The target is an Imm40 family immunity protein from an unclassified Luteibacter.

Target sequence: MTLPSAYDDLLLNKGFSLSERFGIADIALRREDALVGADLLLHAGCVILGGDVYFKDGEHLSLAYANWFTDRKEGEDLADFVLRSHAHTVAYIANFPENAHHEALFSLVTPST

Starting minibinder sequence: MPELYSYEYFREKFRQLRARGSNPAKLRAFAKVLEAFEEYRDKSPEIARFFQKRLLLWLQELMKE

Here is the predicted structure of the unmutated complex.
Amino acid sequence: MTLPSAYDDLLLNKGFSLSERFGIADIALRREDALVGADLLLHAGCVILGGDVYFKDGEHLSLAYANWFTDRKEGEDLADFVLRSHAHTVAYIANFPENAHHEALFSLVTPST
Amino acid sequence: MPELYSYEYFREKFRQLRARGSNPAKLRAFAKVLEAFEEYRDKSPEIARFFQKRLLLWLQELMKE
Repeated sequence: MTLPSAYDDLLLNKGFSLSERFGIADIALRREDALVGADLLLHAGCVILGGDVYFKDGEHLSLAYANWFTDRKEGEDLADFVLRSHAHTVAYIANFPENAHHEALFSLVTPST
Repeated sequence: MPELYSYEYFREKFRQLRARGSNPAKLRAFAKVLEAFEEYRDKSPEIARFFQKRLLLWLQELMKE
């Protein structure tokens, strides 16, 4: 399944590229934008396998050394896995601590990424 | 010959990071991902690779400290 165009637009318009600092072809989002992104993926029926956290302090990006992952349960149908992985993702992003020197950015990982 | 970026490779790097006094909270985070990598390395290549990518990226940054 391809990712929804609204999600691609979110990454383009609001995303922070990780390639220059870390050499990885990925994009991270501020908390509020990551929550919007998670909802867009849910409504497209896309599983969110997990993600990674980065810190931004001015123009400086660093690793938060934090991630999350949701594994499919034995016998779980896809729709339930989509819902559960979304719930885990939203809870993780919403509760991740940040402060004035460590604004959190989140990259989301889907099966197609 | 050992596989590139195997579990054994990262386990040895973890020991080296501990020995030189790397940050304890970052070491705990690395160890957690290392345990996940160990769990999945024989169960699911795709999931194991998810964690392997984190280990590689995090190791590269930790070695700079």

All structures and binding outcomes here are computed predictions, not measurements.

## Variant 1: F50Y/L57F

Problem: On binder helix 3, F50 rests against target F69 and V109, and L57 against target F22 and L63. What does F50Y/L57F do?

Solution: The modelled interaction gets much weaker, with no reliable pose. An added hydroxyl or extra bulk may fit these nonpolar patches poorly, but the two effects cannot be separated. The starting design remains the incumbent.

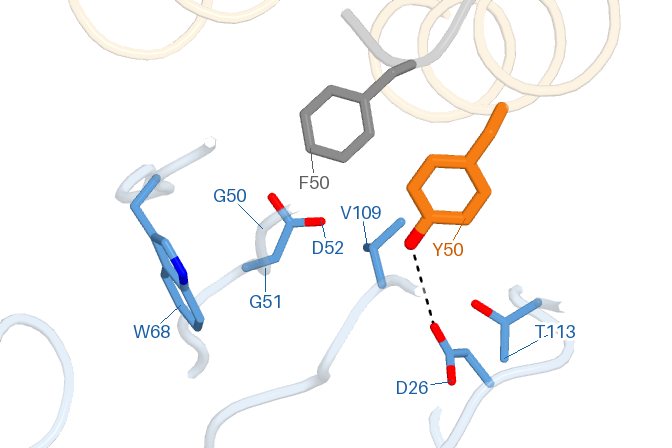
F50Y near target G50, D52 and V109, with the old side chain gray, the new one orange and target residues blue. Throughout, dashed lines are the polar contacts of just the one model drawn; the text follows the consensus of the predictions, so the two can differ.

## Variant 2: E46D

Problem: Binder E46, on helix 3, only grazes target P111. Does shortening it with E46D matter?

Solution: The mutation is predicted to be highly damaging and is dropped. D46 has no stable target contact, while binder Y40 gains one with target F69. These small shifts do not explain the loss.

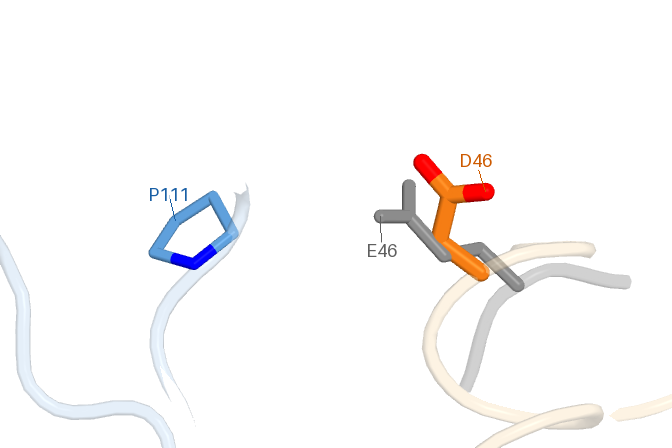
E46D beside target P111.

## Variant 3: F50L/E61R

Problem: Binder F50 touches target F69 and V109. Further along helix 3, E61 forms a salt bridge with target R21 and touches target F22 and L63. How does F50L/E61R fare?

Solution: It is expected to reduce affinity sharply, so the incumbent stays. L50 keeps only target V109. R61 hydrogen-bonds to the backbone of target R21 but brings two positive charges together. Lost packing and repulsion may both contribute.

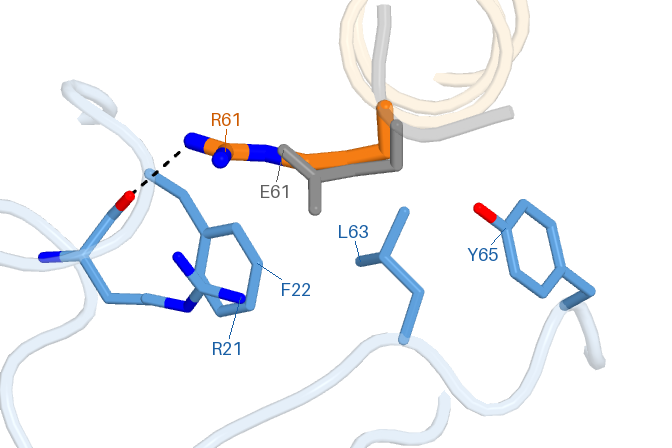
E61R with target R21, F22 and L63.

## Variant 4: W58Y

Problem: Binder W58, on helix 3, lies against target L63, Y65, A66 and N67. What follows from the smaller ring of W58Y?

Solution: The mutation is predicted to strengthen binding, and this variant becomes the incumbent. Y58 still touches target L63 and Y65, and hydrogen-bonds to target N67 and the A66 backbone. Tyrosine probably suits this spot by pairing a packing surface with a well-placed hydroxyl.

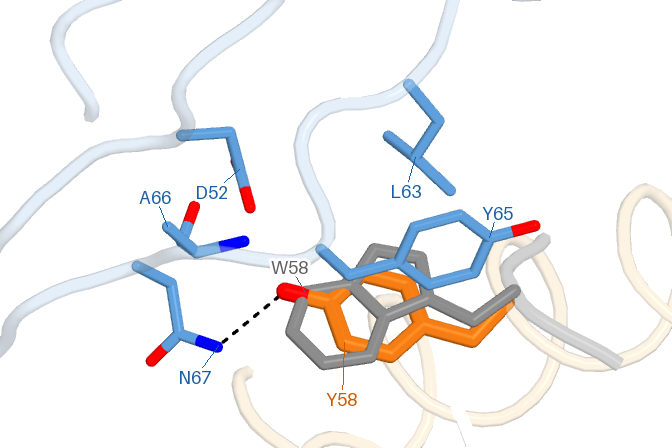
W58Y among target L63, Y65, A66 and N67.

## Variant 5: K26W

Problem: Binder K26, on helix 2, leans on target Y65. What happens when K26W puts an aromatic ring there?

Solution: The modelled interaction gets weaker, and lysine stays. W26 still touches target Y65, so the contacts offer no clear cause.

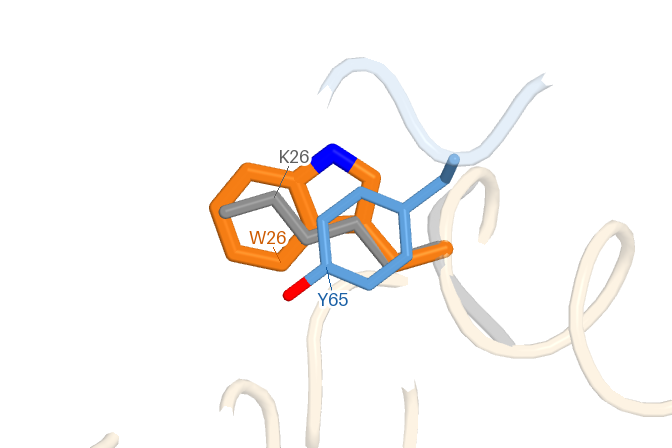
K26W next to target Y65.

## Variant 6: E65Q

Problem: The binder's last residue, E65, sits in a loop and brushes target Y65. Does removing its side-chain charge with E65Q matter?

Solution: The mutation is predicted to be tolerated, without displacing the incumbent. Q65 makes no lasting target contact, suggesting that this side chain contributes little.

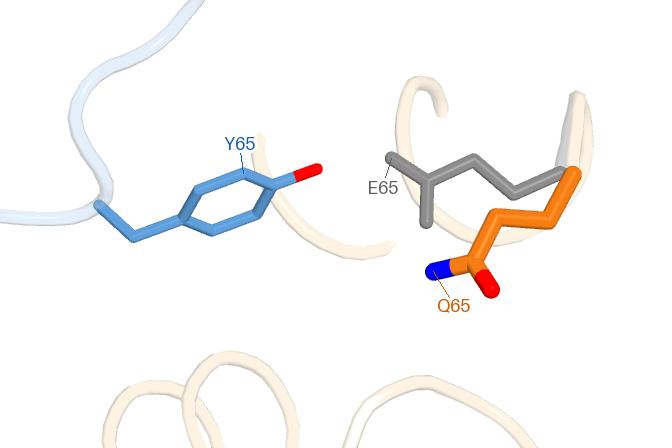
Binder E65Q near target Y65.

## Variant 7: F50D

Problem: In the incumbent, binder F50 covers target G50, F69 and V109. What does F50D do?

Solution: Binding is predicted to weaken greatly, and the variant is discarded. No dependable pose emerges, probably because a short carboxylate cannot replace the ring's packing and is costly to bury.

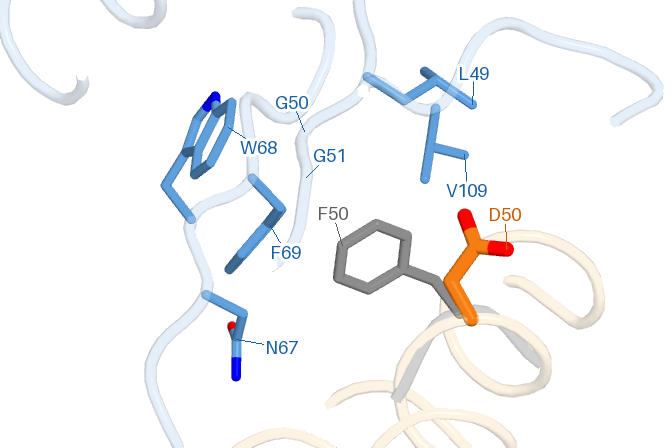
F50D laid onto the incumbent's pose, near target G50, F69 and V109.

## Variant 8: K26L

Problem: Binder K26 meets target Y65 with a long, flexible side chain. How does the branched, nonpolar replacement K26L compare?

Solution: It is predicted to be severely damaging and is set aside. The binder cannot be placed with confidence. Taken with K26W, this suggests that lysine's charge or flexibility matters.

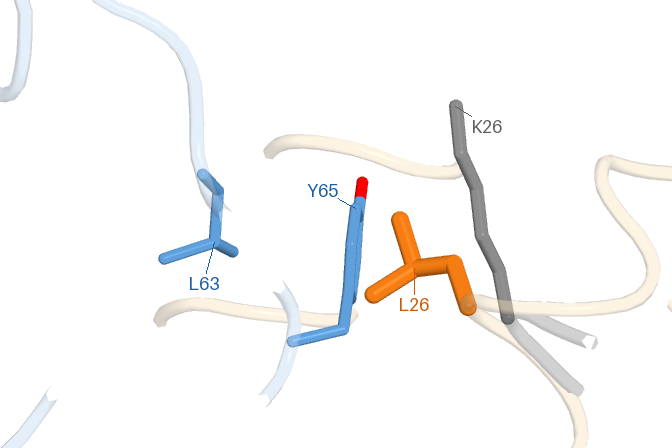
K26L overlaid on the incumbent's pose, with target L63 and Y65.

## Variant 9: Q60R

Problem: Binder Q60, on helix 3, scarcely reaches target F22. What comes of lengthening it with Q60R?

Solution: Expected affinity is about the same, and the incumbent stands. R60 hydrogen-bonds to the backbone of target F22 and binder L57 reaches target I24, while binder R54 loses packing against target D52. These shifts may offset one another.

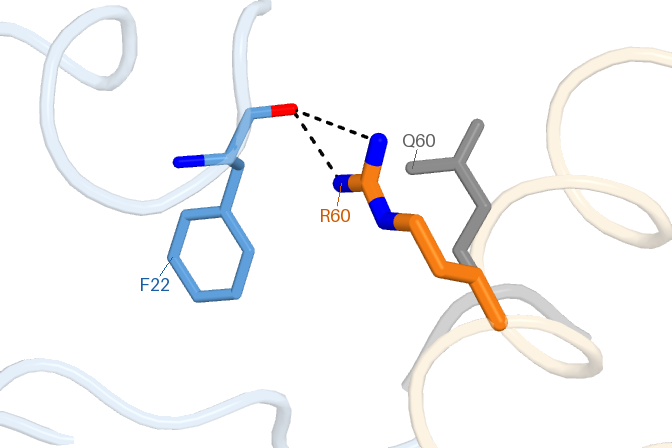
Q60R beside target F22.

## Variant 10: K53H

Problem: Binder K53, on helix 3, makes only glancing contact with target T113. What is the effect of K53H?

Solution: It is expected to reduce affinity and is not kept. H53 has no persistent target contact. The contacts explain little, though lysine's charge or greater helix propensity could matter.

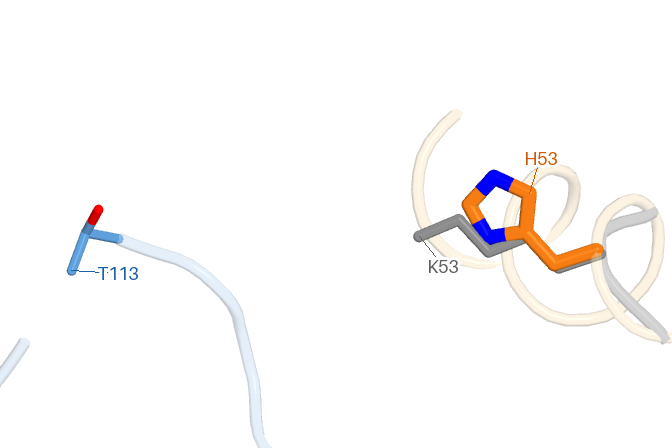
K53H near target T113.

## Variant 11: F51L

Problem: Binder F51, on helix 3, presses against target F69. What happens when F51L removes its ring?

Solution: The modelled interaction is essentially unchanged, and the incumbent keeps F51. L51 still meets target F69, so leucine appears to supply enough nonpolar surface. Meanwhile, target D71 trades its hydrogen bond with binder Y40 for one with binder S44.

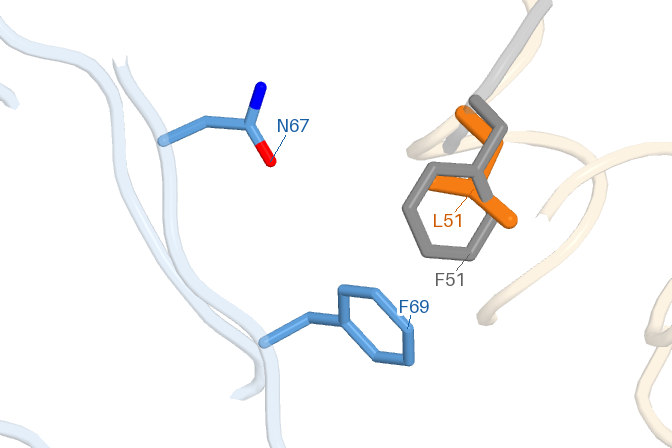
F51L with target N67 and F69.

## Variant 12: E61L

Problem: Binder E61 pairs with target R21 while lying against target F22 and L63. How does the nonpolar E61L fare?

Solution: It is predicted to weaken binding greatly, so glutamate stays. L61 keeps the packing but loses the salt bridge. Binder Y58 also loses its bond to the target A66 backbone, and binder L62 its contact with target Y65. The charge pair likely anchors this end of the helix.

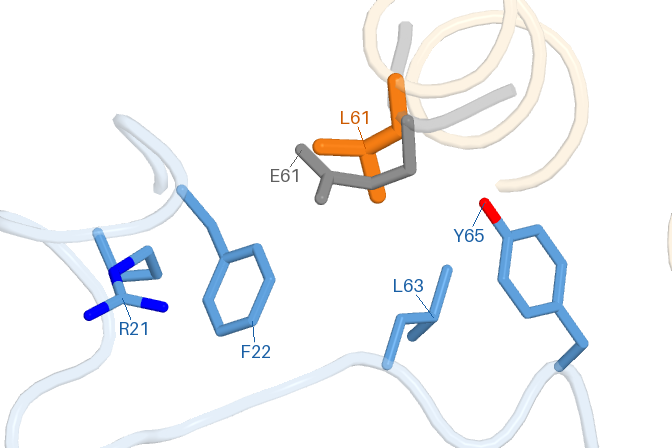
E61L among target R21, F22 and L63.

## Variant 13: Y40F/R54K

Problem: Binder Y40, on helix 2, touches and hydrogen-bonds to target D71. Binder R54, on helix 3, forms a salt bridge with target D52. What does Y40F/R54K do?

Solution: The modelled interaction gets far weaker, and neither mutation is kept. F40 touches target F69 and D71 without the hydrogen bond, while K54 keeps the bridge and reaches target N67. Either the hydroxyl or arginine's broader charged group may be important.

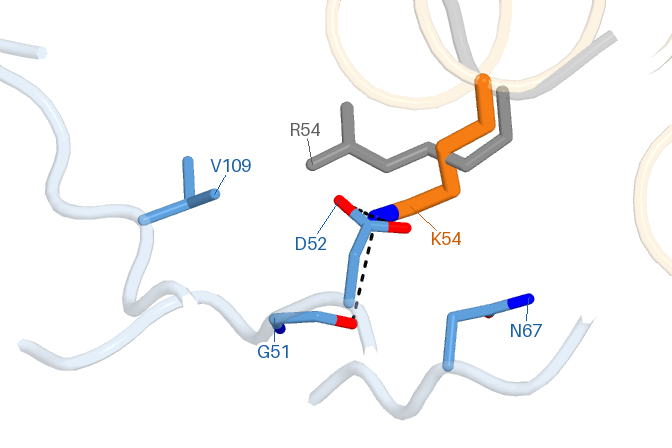
R54K near target D52 and N67.

## Variant 14: F51M/Y58M

Problem: Binder F51 touches target F69, while binder Y58 touches target L63 and Y65 and hydrogen-bonds to target A66 and N67. What follows from F51M/Y58M?

Solution: Affinity is expected to fall steeply, leaving the incumbent in place. M51 retains target F69, but M58 keeps only target Y65. Since position 51 tolerates leucine, losing the tyrosine is the likelier cause, though it is not tested alone.

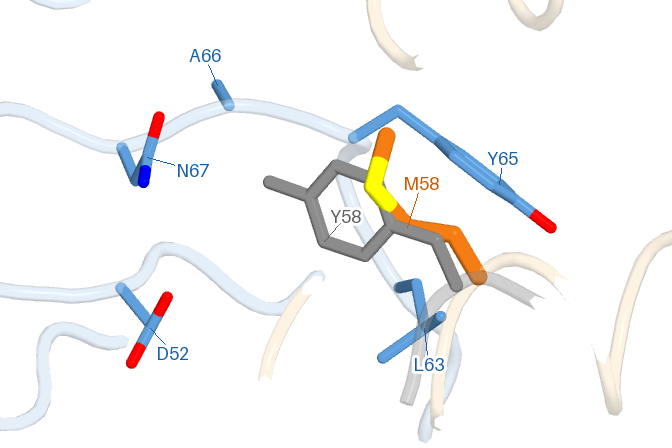
Y58M with target L63, Y65, A66 and N67.

## Variant 15: K53Q/L62H

Problem: On binder helix 3, K53 skims target T113 and L62 rests on target Y65. How does K53Q/L62H compare?

Solution: The pair is predicted to be very damaging and is dropped. Q53 has no stable partner and H62 hardly reaches target Y65, although binder L57 gains target I24. Lost charge and lost nonpolar packing may each play a part.

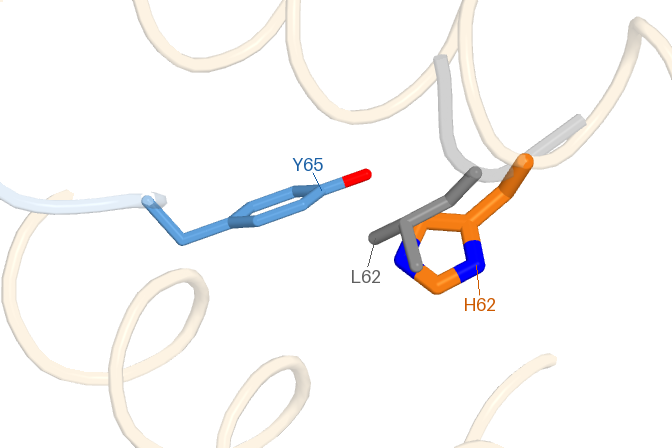
L62H beside target Y65.

## Variant 16: Y40V/L57E

Problem: Binder Y40 hydrogen-bonds to target D71, and binder L57 nestles among target F22, Y54 and L63. What does Y40V/L57E bring?

Solution: Predicted binding weakens drastically, with no trustworthy pose, and the incumbent holds. Valine cannot supply the hydrogen bond, and glutamate brings charge to a nonpolar patch. Either could be responsible.

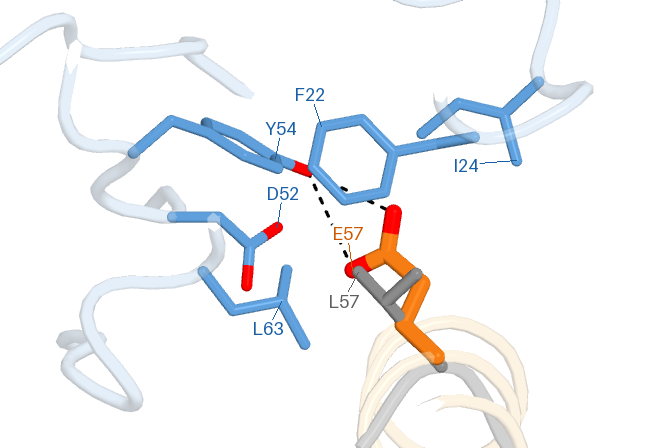
L57E near target F22, Y54 and L63.

## Variant 17: A36N/I47L

Problem: Binder A36, on helix 2, has no consistent target contact, while I47, on helix 3, touches target F69. What is the effect of A36N/I47L?

Solution: The pair is expected to enhance affinity, making this variant the incumbent. N36 reaches target F69, L47 touches target L49, F69 and D71, and binder F50 gains target L49. Broader packing probably helps, but neither mutation can be credited alone.

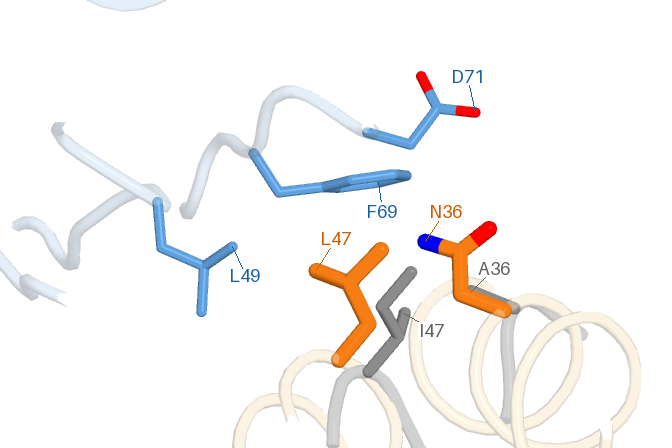
A36N/I47L with target L49, F69 and D71.

## Variant 18: R41Y/E46D

Problem: Binder R41, on helix 2, lacks a regular target partner, and binder E46 lightly touches target L49 and P111. How does R41Y/E46D fare?

Solution: It is predicted to be tolerated, and the incumbent is unchanged. Y41 remains unengaged, while D46 settles against target L49 and P111. The contrast with variant 2 suggests that the effect of E46D depends on the surrounding mutations.

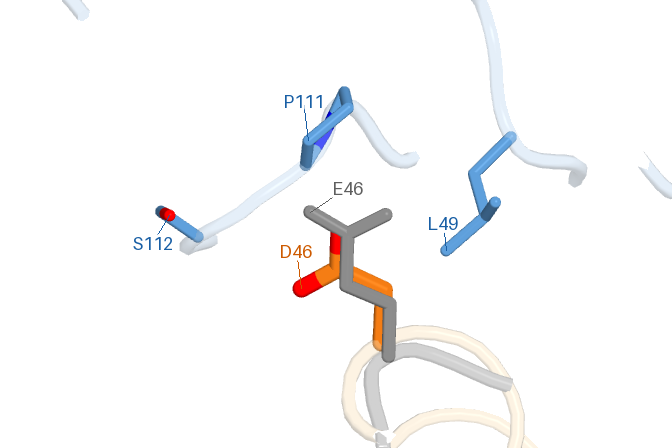
E46D near target L49 and P111.

## Variant 19: K26I/E61Y

Problem: Binder K26 touches target Y65, and binder E61 bridges to target R21 while touching target F22 and L63. What does K26I/E61Y do?

Solution: The modelled interaction gets much weaker, and the variant is rejected. I26 still meets target Y65. Y61 hydrogen-bonds to target R21 but loses the salt bridge and target F22, and binder F50, L57 and Y58 all lose some packing. Earlier results at both positions suggest that each mutation could contribute.

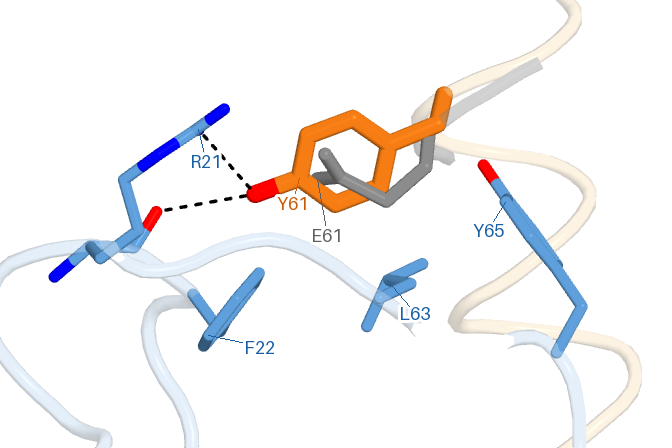
E61Y with target R21, F22 and L63.

## The final design

The best design is variant 17, which carries A36N/I47L/W58Y. It has a confidently modelled interface and is predicted to bind much more strongly than the start.

Final sequence: MPELYSYEYFREKFRQLRARGSNPAKLRAFAKVLENFEEYRDKSPELARFFQKRLLLYLQELMKE

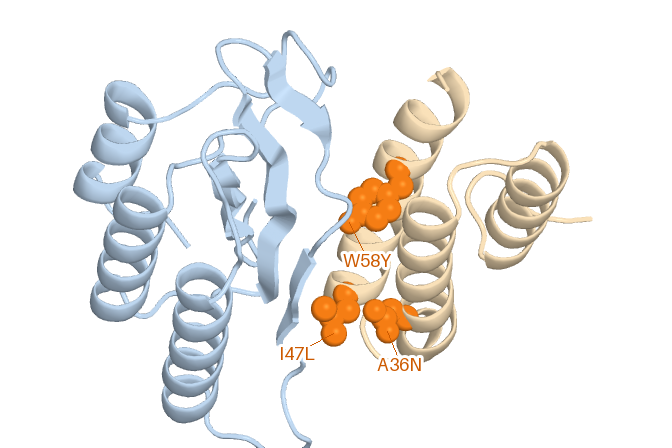
The final complex, with the target pale blue, the binder pale orange and the side chains of A36N/I47L/W58Y as orange spheres.

## What this target wants

The predictions favor nonpolar cover over two target patches. Around target L49, F69 and V109, this comes from binder L47, F50 and F51, with N36 alongside. Position 51 also accepts leucine, whereas every variant replacing F50 is predicted to be highly damaging. Across target F22, Y54, L63 and Y65, the cover comes from binder L57, Y58 and L62.

Among polar contacts, the predictions favor tyrosine at binder position 58, bonding to target A66 and N67, and glutamate at 61, pairing with target R21. They also support keeping binder Y40 opposite target D71 and binder R54 opposite target D52, although these, like L57 and L62, are changed only in double mutants.

The predictions argue against placing charge in the nonpolar patches, removing the acid at binder position 61, or replacing binder K26 or K53, even though those lysines make only modest contact with the target.